A binder at this site had to cover exposed hydrophobic side chains on neighboring helices while accommodating the lysines, arginines and acidic residues around them. The target was 50S ribosomal protein L30 from Candidatus Woesearchaeota, and the binder was an antibody Fv.

Target sequence: MTNEDVIADIRKGLKTDKMLIGRRRCIKQLKLGKLSKLFLAANCPADALEDIKHYSSMDSVEVVQLDIKNDELGMLCKRQHNISMLGIQK

Starting design: VH: QVQLQQSRAELARPGASVKMSCKASGYNFRILDVQWVKQRPGQALEWIGYIIALGSYTKNNQKFKDKATLTADKSSSTAYMQLSSLTSDDSAVYYCARDLQGIDYWGQGTTLTVSS VL: DIVLTQSPAILSVTPGDSVSLSCRASQSVGKDLHWYQQRSHESPRLLITYASTLASGIPSRFSGNGSGTDFTLNINSVETEDFGMYFCQQDSDLEYTFGGGTKLEIK

Every structure and binding outcome here was predicted by computation, and none was measured. Numbering is sequential along each chain, with binder residues marked VH or VL. Each mutant was made from, and compared with, the best design so far, called the parent sequence.

## Mutant 1

VH Leu54Phe with VH Gln101Arg gave a better predicted binder, which became the parent sequence. In CDR-H2, phenylalanine kept leucine's contacts with target Asn3 and Ile7 and also reached Asp67 and Ile68. In CDR-H3, glutamine had hydrogen-bonded to target Gln80 and the Lys78 backbone; the longer arginine lay along Lys78, Arg79 and Gln80 and bonded to the Arg79 backbone. Either gain in coverage could have helped.

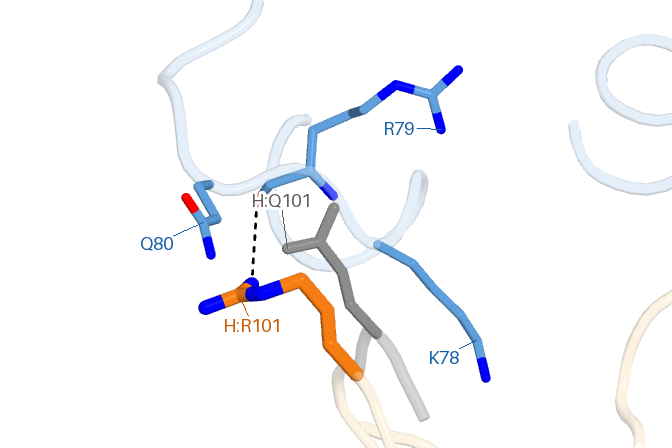
VH Gln101Arg beside target Lys78, Arg79 and Gln80, with the old side chain gray, the new one orange and target residues blue. Throughout, dashed lines are the polar contacts of just the one model drawn; the text follows the consensus of the predictions, so the two can differ.

## Mutant 2

Combining VH Asn28Thr, VL Tyr50Trp and VL Ser92Ala produced a poorer predicted binder. The CDR-H1 threonine traded a hydrogen bond to target Glu72 for contact with Met75. The CDR-L2 tryptophan found no lasting contact, and the CDR-L3 alanine lost a backbone hydrogen bond to target Lys15. VH Arg101 also came away from target Lys78 and Arg79, so several losses may have contributed.

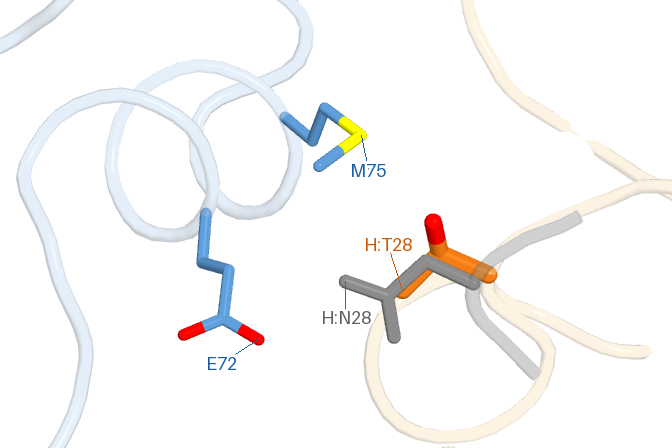
VH Asn28Thr beside target Glu72 and Met75.

## Mutant 3

With VH Tyr57Phe and VH Arg101Asn, the Fv was a far poorer predicted binder. Phenylalanine in CDR-H2 rested against target Ile7 and Ala8, as tyrosine had. Asparagine, however, only grazed target Lys78 and Gln80 and lost the bond to the Arg79 backbone, making its shorter reach the likelier cause.

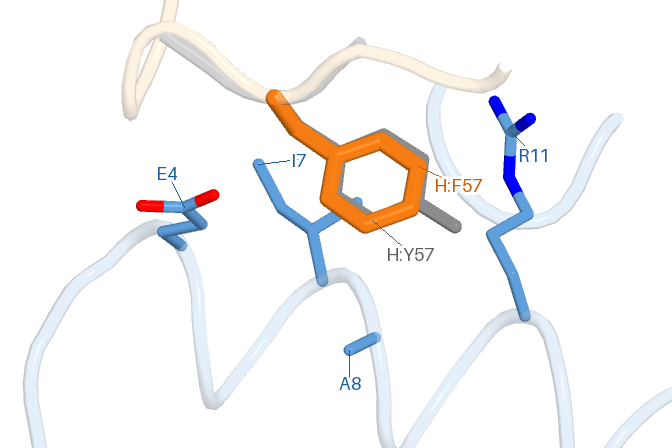
VH Tyr57Phe near target Glu4, Ile7, Ala8 and Arg11.

## Mutant 4

Pairing VH Tyr50Gln with VH Arg101Asn also made a much poorer predicted binder. The CDR-H2 tyrosine had hydrogen-bonded to target Arg11, which glutamine scarcely reached. Asparagine again gave up most contact with the target's Lys78–Gln80 loop, so two separate attachments appeared to loosen together.

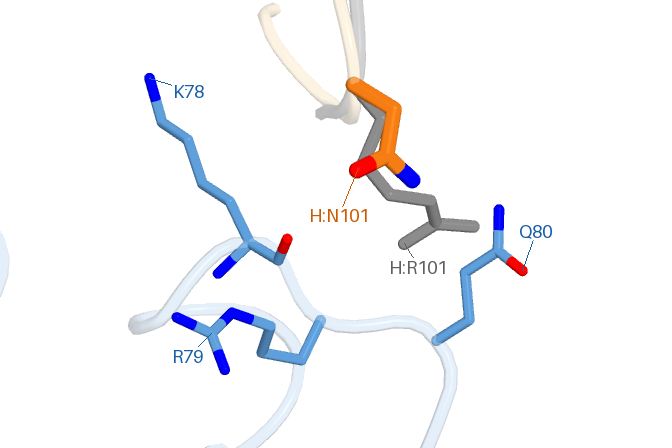
VH Arg101Asn beside target Lys78, Arg79 and Gln80.

## Mutant 5

VH Val34Thr, VL Tyr50Ser and VL Ser92Ala yielded a better predicted binder, and all were carried forward. VH position 34, in CDR-H1, had no stable target contact before or after. The new serine lost tyrosine's faint contact with target Lys78, and alanine lost a backbone hydrogen bond to target Lys15. These contacts did not explain the gain.

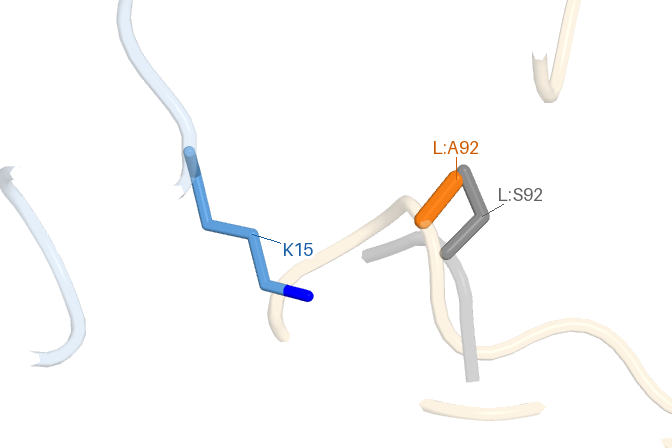
VL Ser92Ala beside target Lys15.

## Mutant 6

A far poorer predicted binder came from VH Ser56Asp with VL Leu94Phe. The CDR-H2 aspartate lost serine's slight contact with target Glu4, perhaps through charge repulsion. In CDR-L3, leucine had brushed target Arg11 and Lys15, whereas phenylalanine pressed against Leu14, Lys15 and Lys78. The Fv shifted: VL Asp91 gained a salt bridge to target Lys78, but VH Arg30 and Ile31 lost their hold on the target's Glu72–Met75 patch. New contacts on one side apparently cost more on the other.

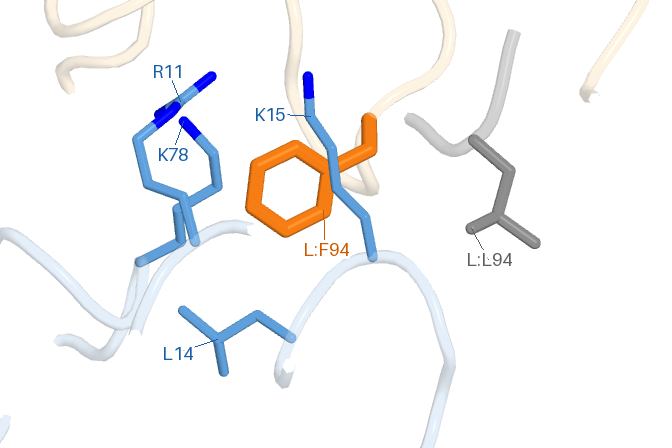
VL Leu94Phe near target Arg11, Leu14, Lys15 and Lys78, with the old binder overlaid on the new pose.

## Mutant 7

The mutant carrying VH Leu100Asn and VL Ala55Gln was a better predicted binder and became the parent sequence. The CDR-H3 leucine had only skimmed target Met75 and Lys78, and asparagine made no persistent contact. Neither did VL position 55, in CDR-L2, before or after. The contacts offered no explanation, though an effect on loop shape was possible.

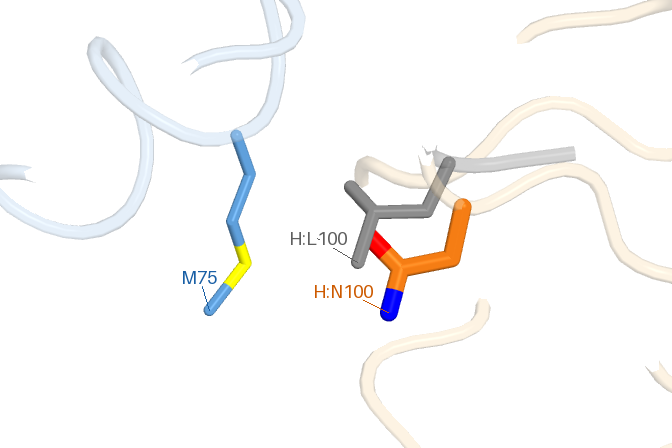
VH Leu100Asn near target Met75.

## Mutant 8

VH Tyr57Ile plus VH Arg101Tyr made a much poorer predicted binder. Isoleucine kept target Ile7 but lost Ala8, and VH Ile52 also parted from target Ile7. The new tyrosine still covered the target's Lys78–Gln80 loop and added a hydrogen bond to the Arg79 backbone. Thinner helix packing or the loss of arginine's charge may have outweighed that bond.

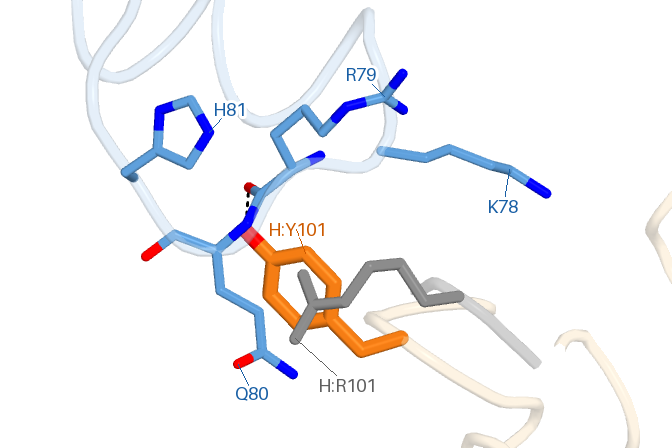
VH Arg101Tyr beside target Lys78, Arg79, Gln80 and His81.

## Mutant 9

After VH Leu32Ser and VH Arg101Pro, the design was a poorer predicted binder. The CDR-H1 leucine had given target Met75 a hydrophobic partner, which the small, polar serine hardly replaced. Proline retained target Lys78 but lost Arg79 and Gln80. Both edits plausibly left useful surface uncovered.

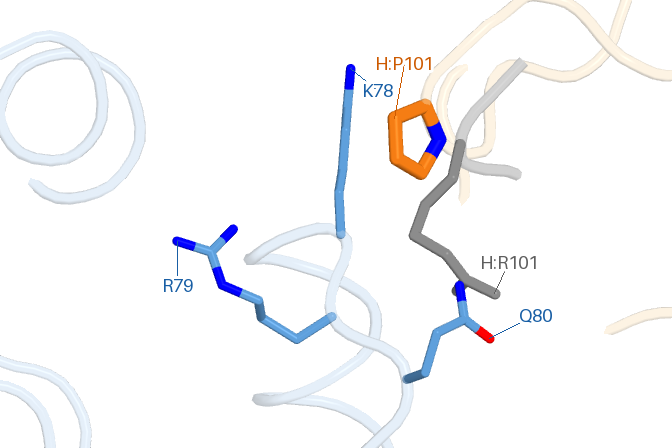
VH Arg101Pro beside target Lys78, Arg79 and Gln80.

## Mutant 10

VH Asn28Arg with VH Phe54Leu left predicted binding about the same, and the parent sequence was kept. Arginine replaced a hydrogen bond to target Glu72 with salt bridges to Asp71 and Glu72, while leucine lost target Ile68. The effects may have cancelled, or both may have been small.

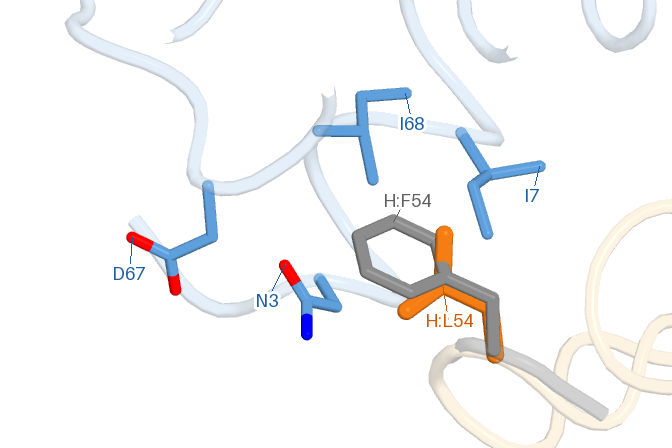
VH Phe54Leu near target Asn3, Ile7, Asp67 and Ile68.

## Mutant 11

Together, VH Phe54Leu and VL Leu94Glu gave a comparable predicted binder, which was not adopted. Leucine again lost target Ile68. Glutamate gave up packing against target Lys15 and formed no salt bridge, despite lying near Arg11, Lys12 and Lys15. With the ring at VH 54 twice removed at no evident net cost, VH Arg101 seemed the likelier source of the first mutant's gain.

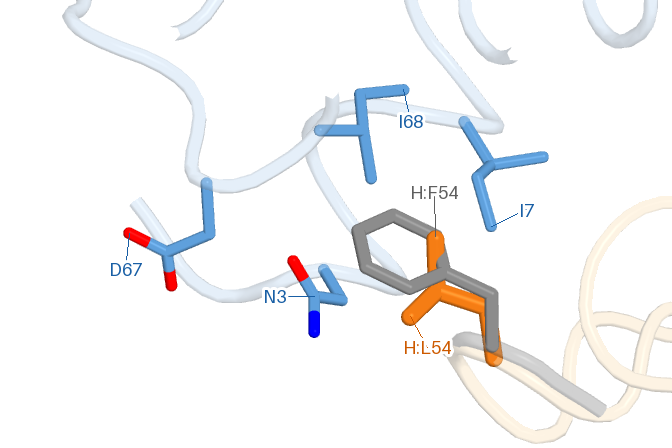
VH Phe54Leu with target Asn3, Ile7, Asp67 and Ile68.

## Mutant 12

VH Asn28His, VH Arg101Ser and VL Leu94Glu resulted in a far poorer predicted binder. Histidine kept target Met75 but lost the Glu72 hydrogen bond, and glutamate lost target Lys15. Serine bonded to the target's Lys78 backbone without reproducing arginine's packing along the loop. Since the glutamate had been tolerated before, suspicion fell on the VH edits.

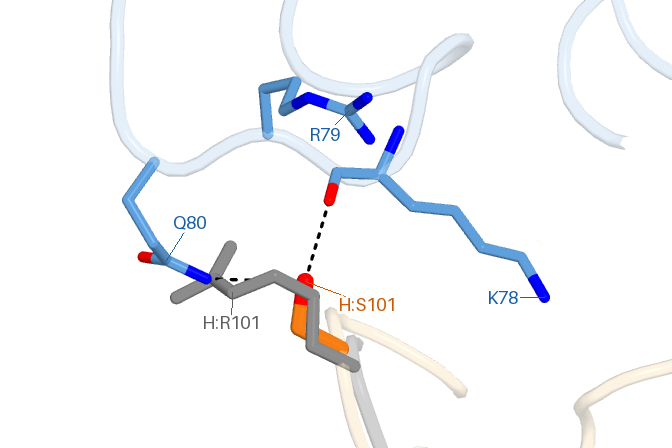
VH Arg101Ser beside target Lys78, Arg79 and Gln80.

## Mutant 13

Introducing VH Gly55Ile, VH Ser56Asn and VH Arg101Phe made the Fv a much poorer predicted binder. The CDR-H2 glycine and serine had lightly touched the target's first helix around Glu4, while arginine covered its Lys78–Gln80 loop. The mutant could not be placed reliably, so crowding at the former glycine remained only a guess.

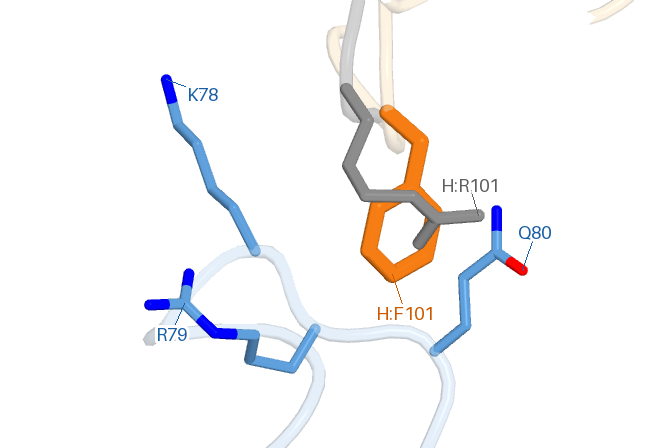
VH Arg101Phe with target Lys78, Arg79 and Gln80.

## Mutant 14

VL Asp91Tyr and VL Leu94Arg, both in CDR-L3, gave a poorer predicted binder. Tyrosine preserved the backbone hydrogen bond to target Lys15. Arginine lost leucine's packing there and sat loosely by target Arg11 and Lys12, where added positive charge was probably unwelcome. VH Tyr50 also lost its hydrogen bond to target Arg11.

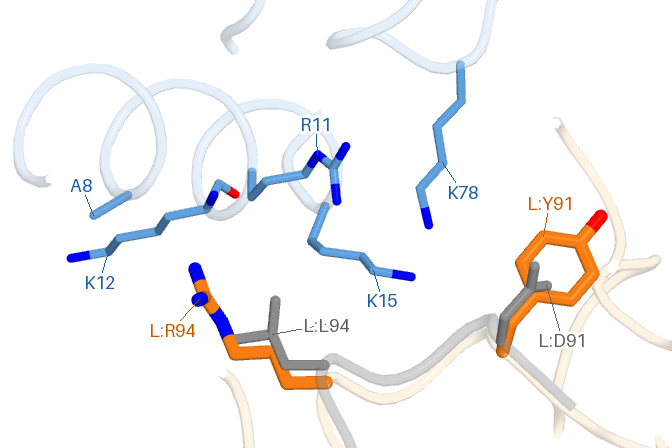
VL Leu94Arg and Asp91Tyr near target Ala8, Arg11, Lys12, Lys15 and Lys78.

## Mutant 15

With VH Ile52Glu and VL Ala92Asp, the result was a far poorer predicted binder. In the parent sequence, the CDR-H2 isoleucine contacted target Ile7 and Leu76, and the alanine backbone had regained its bond to target Lys15. No dependable pose emerged for the mutant. Placing a carboxylate against hydrophobic side chains was a plausible penalty, although the aspartate could also have contributed.

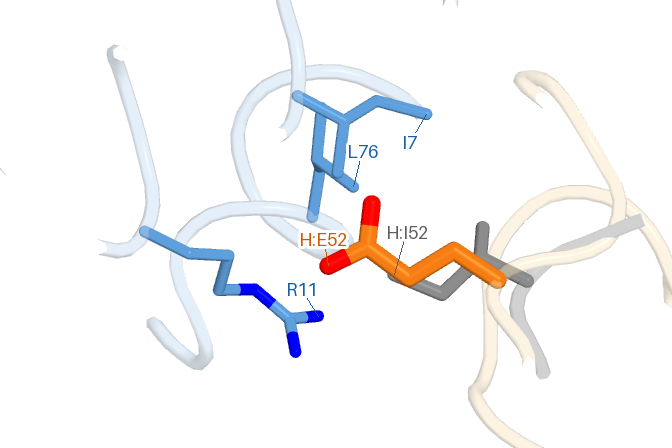
VH Ile52Glu near target Ile7, Arg11 and Leu76, with the mutant overlaid on the earlier pose.

## Mutant 16

VH Asp99Lys alongside VH Arg101Tyr produced a much poorer predicted binder. The CDR-H3 aspartate had made only marginal contact with target Lys78; lysine formed a backbone hydrogen bond there but brought like charges together. Tyrosine covered the target loop and bonded to its Gln80 backbone. Meanwhile, VL Ala92 and Tyr96 lost their hydrogen bonds to target Lys15 and Lys78, respectively, possibly outweighing the new ones.

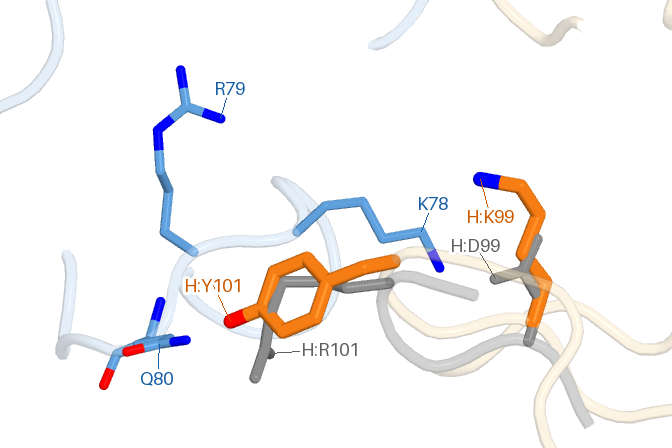
VH Arg101Tyr and Asp99Lys beside target Lys78, Arg79 and Gln80.

## Mutant 17

The combination of VH Ile31Lys and VH Arg101Asn was a far poorer predicted binder. The CDR-H1 isoleucine had nestled against target Glu72, Met75 and Leu76, where a lysine might have had to bury its charge. Asparagine had already covered the target loop poorly in earlier mutants. Without a trustworthy pose, neither explanation could be checked.

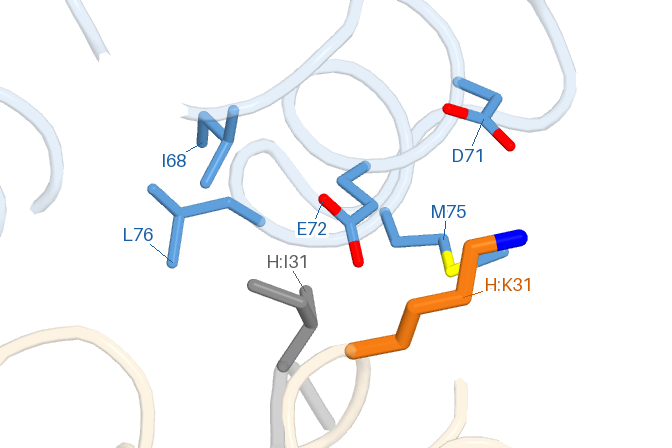
VH Ile31Lys near target Ile68, Asp71, Glu72, Met75 and Leu76, with the mutant overlaid on the earlier pose.

## What the predictions favored

Mutant 7 was the best design overall, a far better predicted binder than the start, with a confidently modelled interface. It carried VH Val34Thr, Leu54Phe, Leu100Asn and Gln101Arg, plus VL Tyr50Ser, Ala55Gln and Ser92Ala.

Final design: VH: QVQLQQSRAELARPGASVKMSCKASGYNFRILDTQWVKQRPGQALEWIGYIIAFGSYTKNNQKFKDKATLTADKSSSTAYMQLSSLTSDDSAVYYCARDNRGIDYWGQGTTLTVSS VL: DIVLTQSPAILSVTPGDSVSLSCRASQSVGKDLHWYQQRSHESPRLLITSASTLQSGIPSRFSGNGSGTDFTLNINSVETEDFGMYFCQQDADLEYTFGGGTKLEIK

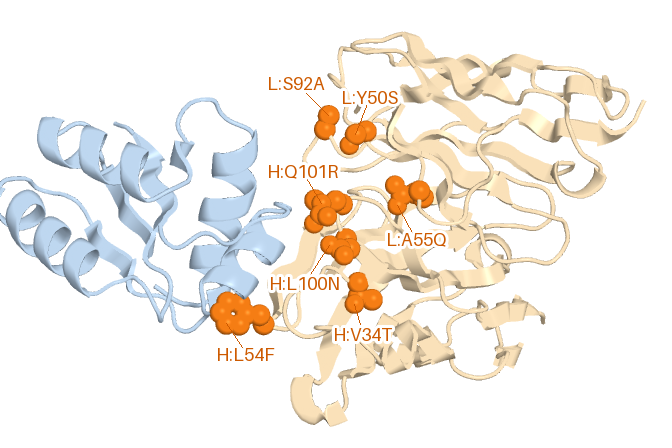
The final complex, with the target pale blue, the binder pale orange and side chains that differ from the start as orange spheres.

The predictions favored a hydrophobic center, with VH Ile31, Leu32 and Ile52 covering target Met75, Leu76 and Ile7, and an aromatic ring at VH 57 over target Ile7 and Ala8. Either leucine or phenylalanine appeared acceptable at VH 54. Polar partners surrounded this center: VH Asn28 and Arg30 for target Glu72, VH Asp33 for target Arg11 and Lys78, and VH Tyr50 and VL Tyr96 for the same basic pair. The backbone of VL 91 and 92 held target Lys15.

Along the target's Lys78–Gln80 loop, the predictions favored a long, flexible arginine at VH 101. Every mutant that replaced it was a poorer predicted binder, although each also carried other edits. With the same caution, they argued against charges at VH 31 and 52, added positive charge facing the target's basic residues, and extra bulk at VH 55 or VL 94.